# Tracing mutations in a minibinder against a MoaD/ThiS family protein

The binder covers a patch of strands and adjoining loops on a MoaD/ThiS family protein from Gammaproteobacteria. This surface combines nonpolar side chains, accessible backbone groups and charged residues.

Target sequence: MLTVRANGSVKNALDGAESVEVTASTIRELLNRLADRYPAFARELDAGIAVAINGEIYRDDRDVPIPADAEVFLLPRIPGG

Starting binder, 66 residues: SRRERFEAFRKKITSSQVGNLVGALDDPDEFAAELAKFPPEDRDLAATHIYVGYPGLDVDDVLYNQ

The predicted pose of the binder on its target:
């Protein structure tokens, strides 16, 4: 069971929750389960979601395994600039 | 070297620190306040981590053009 944190527009897409509990072993599984639970998150996911796992930022690689005790934070995609 | 210090710094930053910095990107005063929580020698490295990891800027461009 992961405690997944968010702020800003991602928090709004999770119905205002600053954190949610999710069972997942990869970024792909995590994002798919959140999109299933929160329809607004599915739209954020289409726009692009980055994930911080223990401080490392993953933008595109969804097959990254998530350690059982990992600190996970969801990030909106912001174009450079 | 600065690149070696950057790589060592990447192993220390937490996901909460990343989230706080990214969440503050739209507010220069808030972003500076989040950076101020780091030791002075790490603040440029923390900002670099966000710019390289999040929007995908080139690490050499960010470190060189400070």
């Amino acid at each position: 069971m992961l405690t997944v944190r968010a702020n800003g527009s991602v928090k709004n897409a999770l119905d205002g929750a600053e954190s949610v509990e999710v069972t997942a072993s990869t970024i792909r599984e995590l994002l798919n389960r959140l999109a299933d639970r929160y329809p607004a998150f599915a739209r954020e996911l289409d726009a692009g979601i980055a994930v911080a796992i223990n401080g490392e930022i993953y933008r595109d690689d969804r097959d990254v395994p998530i350690p059982a005790d990992a600190e996970v934070f969801l990030l909106p995609r912001i174009p450079g600039g | 070297s600065r690149r070696e210090r950057f790589e060592a710094f990447r192993k220390k930053i937490t996901s909460s620190q990343v989230g706080n910095l990214v969440g503050a990107l739209d507010d220069p005063d808030e972003f500076a306040a989040e950076l101020a929580k780091f030791p002075p020698e790490d603040r440029d490295l923390a900002a670099t981590h966000i710019y390289v990891g999040y929007p995908g800027l080139d690490v050499d461009d960010v470190l060189y053009n400070q």

All structures and binding outcomes here are computed predictions, with none measured in an assay.

In the starting model, S15 on the binder's second helix hydrogen-bonds to the backbone of target A52, N54, G55 and E71. Nearby, binder V18 and V22 rest against target L75. From the fourth helix, binder Y54 lies against target A50, L75, P76 and I78.

Each variant is built on and compared with the baseline, the best design so far. Residues belong to the binder unless labelled as the target's.

## S15H, V22L, H49Q and Y54I

This variant ranks far lower and is set aside. It has no reliable pose, so only the old contacts offer clues. S15, H49 and Y54 all hydrogen-bond to target backbone, and replacing them may disrupt those bonds.

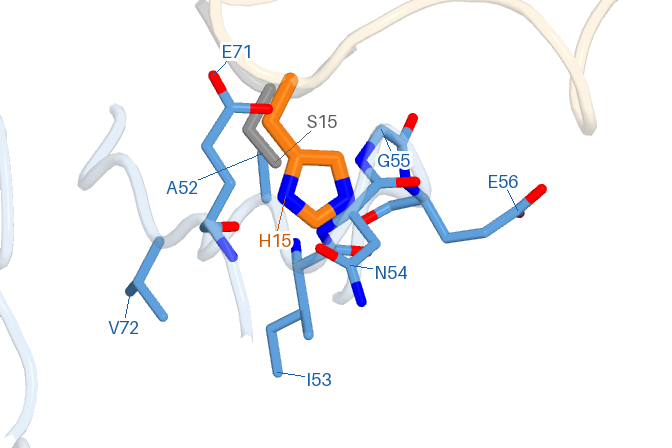
S15H is overlaid on the baseline pose near target A52, N54, G55 and E71, with the old side chain gray, the new one orange and target residues blue. These views use one predicted model apiece and draw its polar contacts as dashes; the text goes by what most predictions agree on, which may be fewer bonds.

## T14K, S15Y, G19W and Y54L

Predicted affinity falls sharply, and the baseline stays. The binder cannot be placed with confidence. Large rings at S15 and G19 could crowd the second helix off the target, while leucine lacks the hydroxyl of Y54.

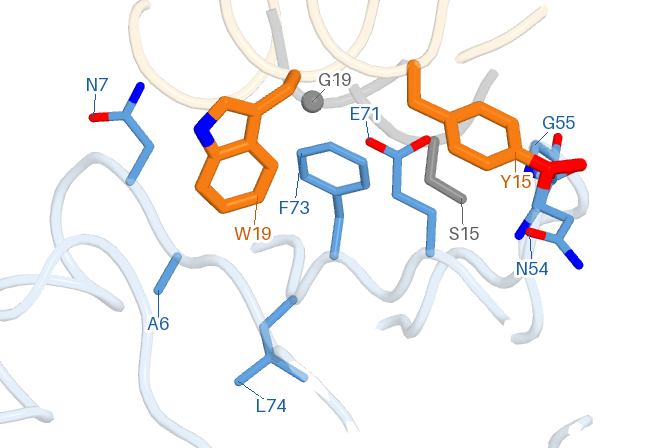
S15Y and G19W are shown with target N7, G55, E71 and F73.

## I13N, G19W, H49L and G56D

These mutations are expected to hurt greatly and are dropped. In the baseline, I13 and H49 both meet target G55, and the G19 backbone bonds to target N7. Any of these contacts could suffer, but no dependable pose shows which.

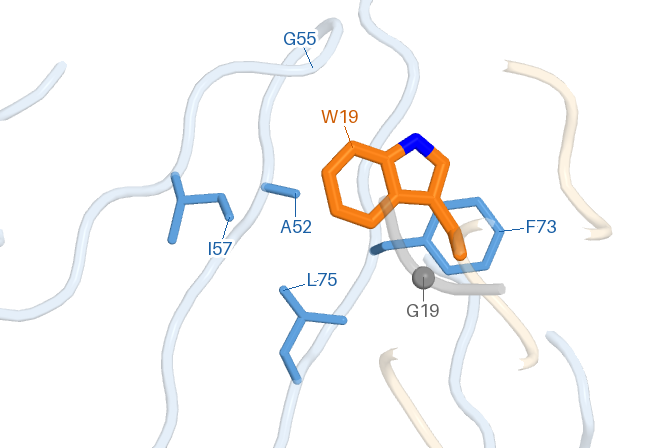
G19W is shown with target A52, F73 and L75.

## L25Y

L25Y is predicted to bind far more weakly and is not kept. L25 has no consistent target contact, and the variant's placement is uncertain, so the contacts do not explain this result.

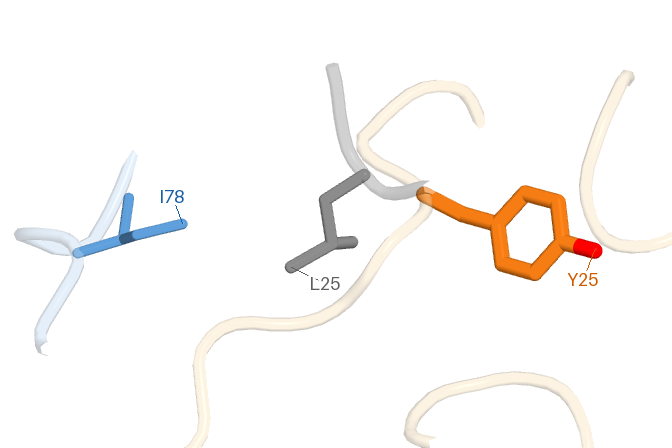
L25Y is overlaid on the baseline pose beside target I78.

## N20Y

N20Y ranks about the same, leaving the baseline unchanged. The asparagine only grazes target N7, whereas tyrosine hydrogen-bonds to target R5 and rests on target F73. Extra contacts evidently need not raise predicted affinity.

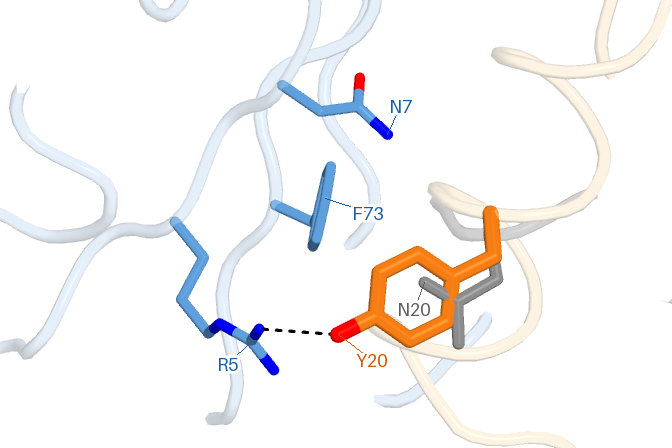
N20Y is shown with target R5, N7 and F73.

## R10I, V22K, G53L and G56A

The combination ranks far lower and is discarded. No trustworthy pose emerges. Isoleucine cannot keep the salt bridge from R10 to target E56, and lysine brings a charge to where V22 meets nonpolar target L75. Either change could contribute.

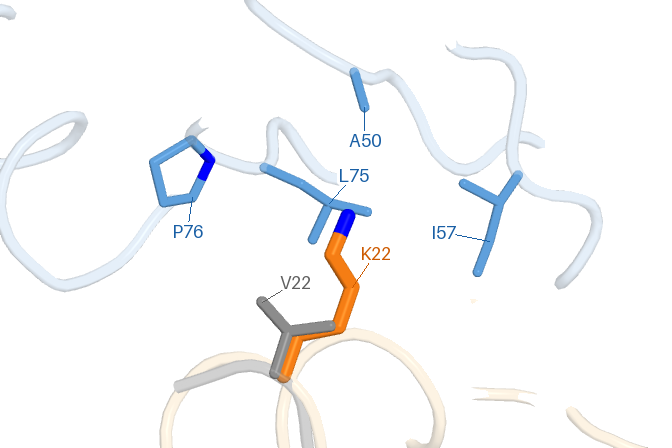
V22K is overlaid on the baseline pose near target A50, I57, L75 and P76.

## S15N and V18M

This pair is predicted to bind far worse, so the baseline holds. V18 normally nestles among target A52, G55, I57 and L75, beside the S15 site. Both replacements are longer and may not fit, although the pose is too uncertain to confirm this.

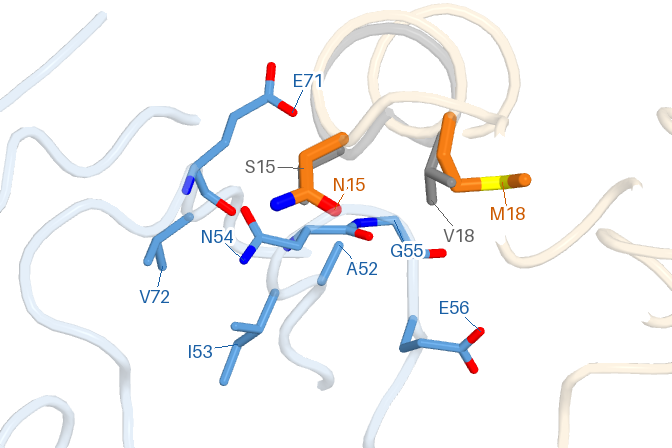
S15N and V18M are overlaid on the baseline pose near target A52, G55 and E71.

## S15K

With S15K alone, predicted affinity falls steeply, and serine stays. This single change is enough to leave the binder without a reliable pose. A long, charged lysine probably cannot occupy a site where a small hydroxyl bonds closely to target backbone.

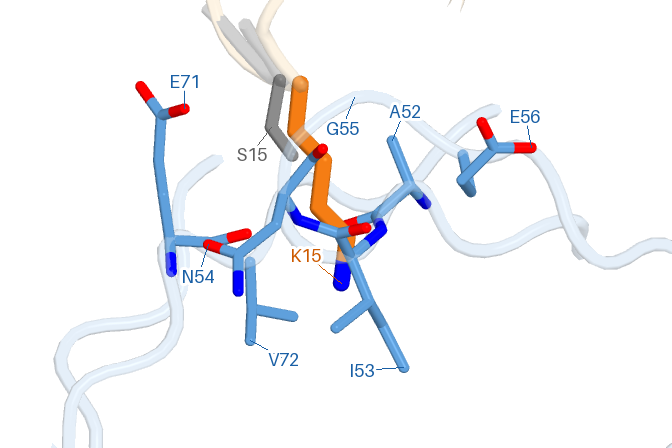
S15K is overlaid on the baseline pose near target A52, N54, G55 and E71.

## G19F

G19F ranks lower and is not carried forward. The ring contacts target A6, N7, F73 and L75, and S15 gains contact with target F73. However, the backbone bond to target N7 disappears, S16 loses its bond to target R5, and V18 leaves target A52 and L75. The added bulk seems to unseat the helix.

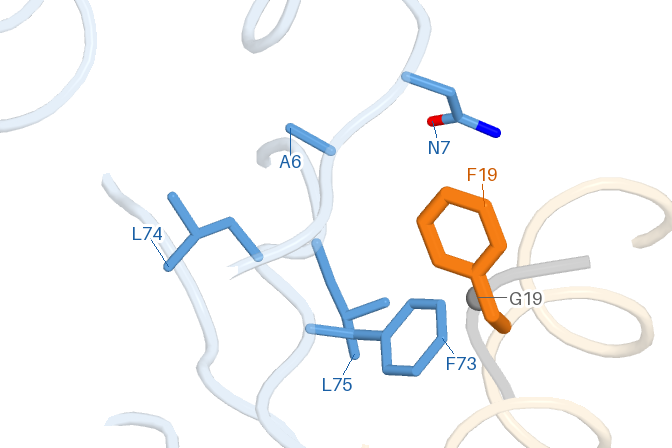
G19F is shown with target A6, N7, F73 and L75.

## D29V and G53R

Together these are predicted to bind more tightly, and the variant becomes the baseline. R53 keeps the backbone bond to target R59 and adds packing against target I57. L25 and Y54 gain contact with target P79, while Y54 leaves target A50, L75 and I78. Position 29 has no lasting target contact in either form, which makes R53 the likelier contributor, but neither mutation is tested alone.

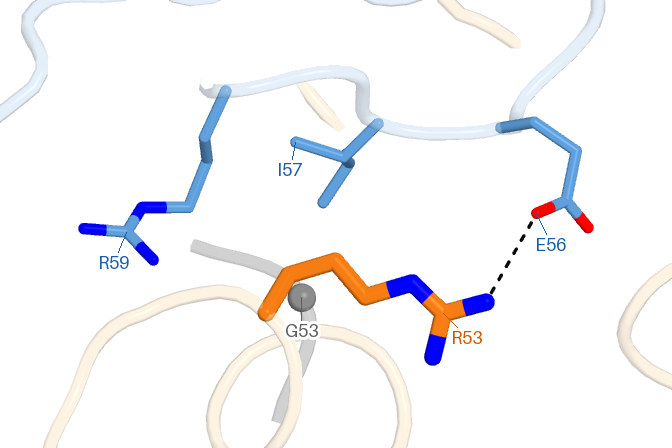
G53R is shown with target E56, I57 and R59.

## S15Y, S16K, L25I and R53I

This set is expected to hurt severely and is left behind. Its pose is unresolved. It removes the hydroxyls of both serines and alters the side chains touching target P79 and I57. Given S15K, bulk at position 15 is a plausible cause.

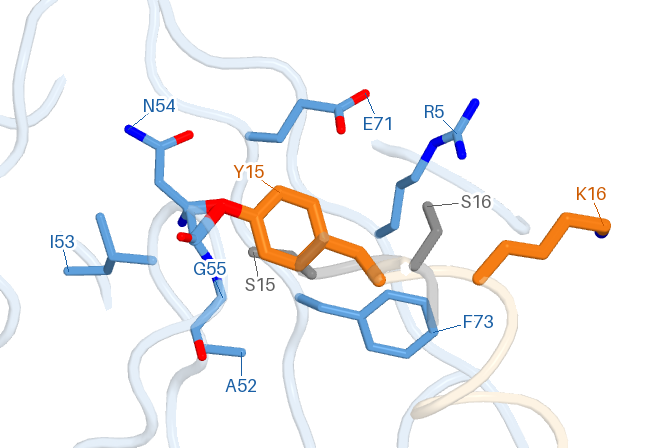
S15Y and S16K are shown with target R5, A52, G55 and E71.

## S15Q, S16H, V22Y and Y54L

The variant ranks far below the baseline, which stands. There is no dependable model of its contacts. The mutations may disturb both the serines' bonds around target E71 and the packing of V22 and Y54 around target P76.

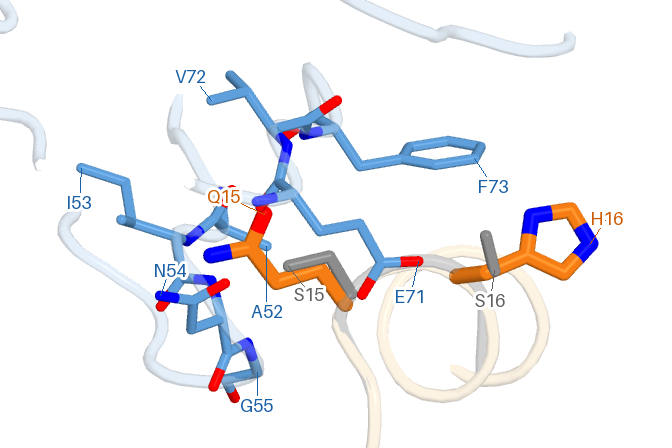
S15Q and S16H are overlaid on the baseline pose near target A52, N54, E71 and F73.

## P55L

Predicted affinity rises with P55L, which joins the baseline. Proline makes no regular target contact, but leucine reaches target I78. Y54 also regains target A50, L75 and I78. These nonpolar gains appear to outweigh the lost contacts of L25 with target P79 and Y54 with target R77, along with the lost R53 backbone bond to target R59.

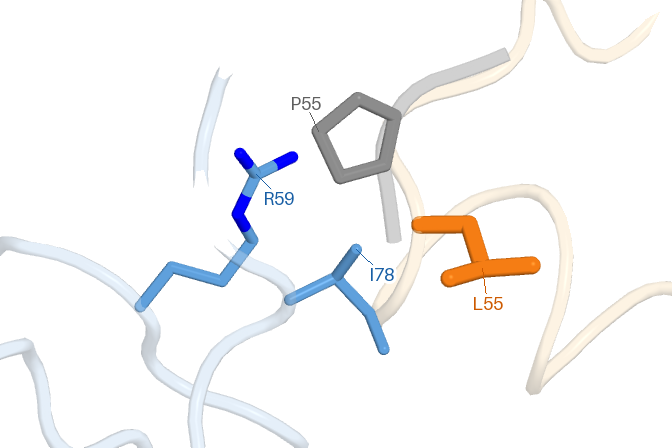
P55L is shown with target R59 and I78.

## R10K, I13E, G19N and L55F

These mutations are predicted to weaken binding greatly and are not adopted. The binder has no well-defined placement. Glutamate puts a charge where I13 lies against target G55, and positions 19 and 55 both grow, but their effects cannot be separated.

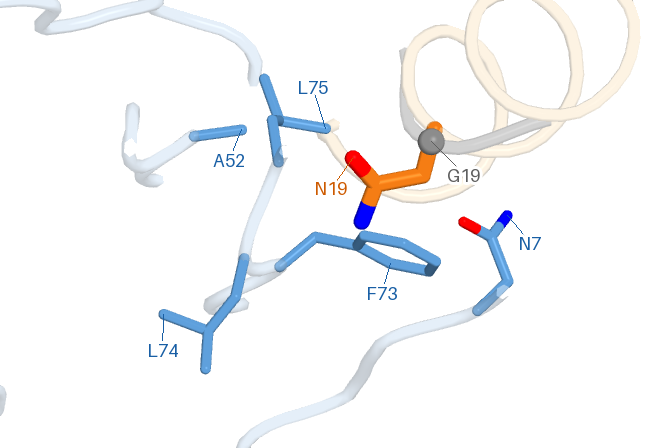
G19N is overlaid on the baseline pose near target N7, F73 and L75.

## S15T

S15T is predicted to bind worse, so serine remains. Threonine keeps the bonds to the backbone of target N54, G55 and E71 and adds packing on target V72 and F73, but loses the bond to target A52. S16 also loses its backbone bond to target E71, and V18 its contact with target L75. Even one extra methyl group seems to crowd this site.

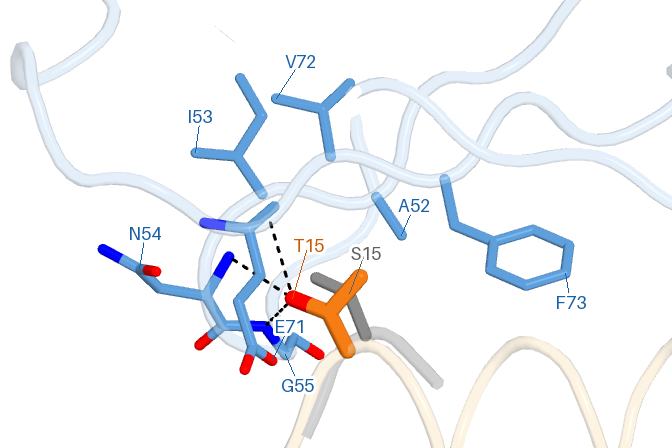
S15T is shown with target A52, N54, G55, E71, V72 and F73.

## F6L, S16R, D27S and Y64N

This variant ranks higher and becomes the baseline. R16 keeps the backbone bond to target E71, gives up the serine's side-chain bonds to target R5 and E71, and brings a like charge close to target R5. The other mutated positions have no persistent target contact before or after. The contacts do not explain the gain, and no single mutation can be credited.

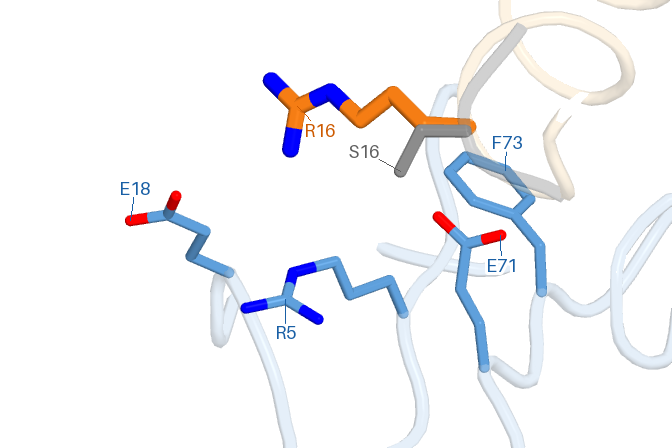
S16R is shown with target R5, E18, E71 and F73.

## G19F and Y54W

Predicted affinity falls sharply for this pair, which is not kept. In the baseline, Y54 sits among target A50, I57, L75 and I78 and bonds to the backbone of target P76 and R77. The variant has no reliable pose. G19F alone costs less on an earlier baseline, suggesting that tryptophan, larger and without a hydroxyl, adds to the loss.

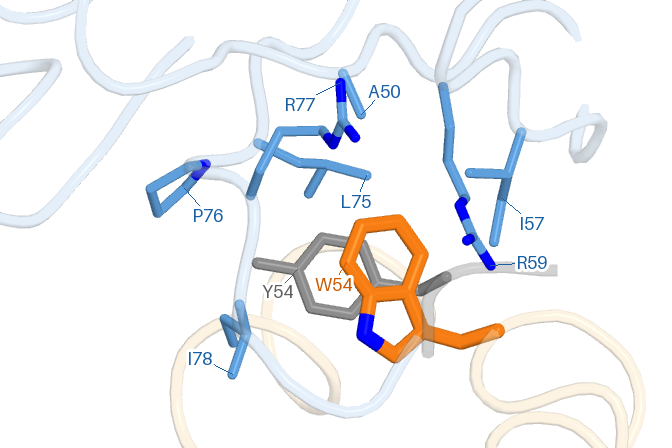
Y54W is shown with target A50, I57, L75, P76, R77 and I78.

## The resulting design

The best design carries F6L, S16R, D27S, D29V, G53R, P55L and Y64N, and is predicted to bind far better than the start, with a confidently modelled interface.

Final sequence: SRRERLEAFRKKITSRQVGNLVGALDSPVEFAAELAKFPPEDRDLAATHIYVRYLGLDVDDVLNNQ

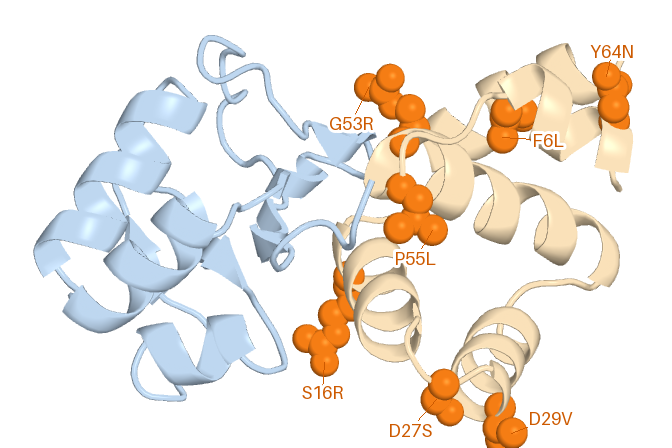
The whole final complex is shown with the target pale blue, the binder pale orange and side chains that differ from the start as orange spheres.

## What this target wants from a binder

The predictions favor small residues where the second helix approaches the target. Serine at 15 bonds to target backbone, and every variant replacing it ranks lower. Glycine is favored at 19, where phenylalanine adds packing but costs neighboring contacts. I13, V18 and V22 supply nonpolar packing, and H49 bonds to the backbone of target G55, although none of these four is mutated alone.

On the fourth helix, the favored design has tyrosine at 54, combining ring packing with bonds to target backbone, and leucine at 55, whose introduction adds contact with target I78. Arginine at 53 lies against target I57 and, in the final model, bonds to that residue's backbone and forms a salt bridge with target E56. Of these three choices, only the leucine is tested in isolation.

The predictions argue against bulk at 15 and 19 and against tyrosine at 25. More tentatively, since the evidence comes from combined mutations, they discourage charges at 13 and 22 and any replacement of Y54.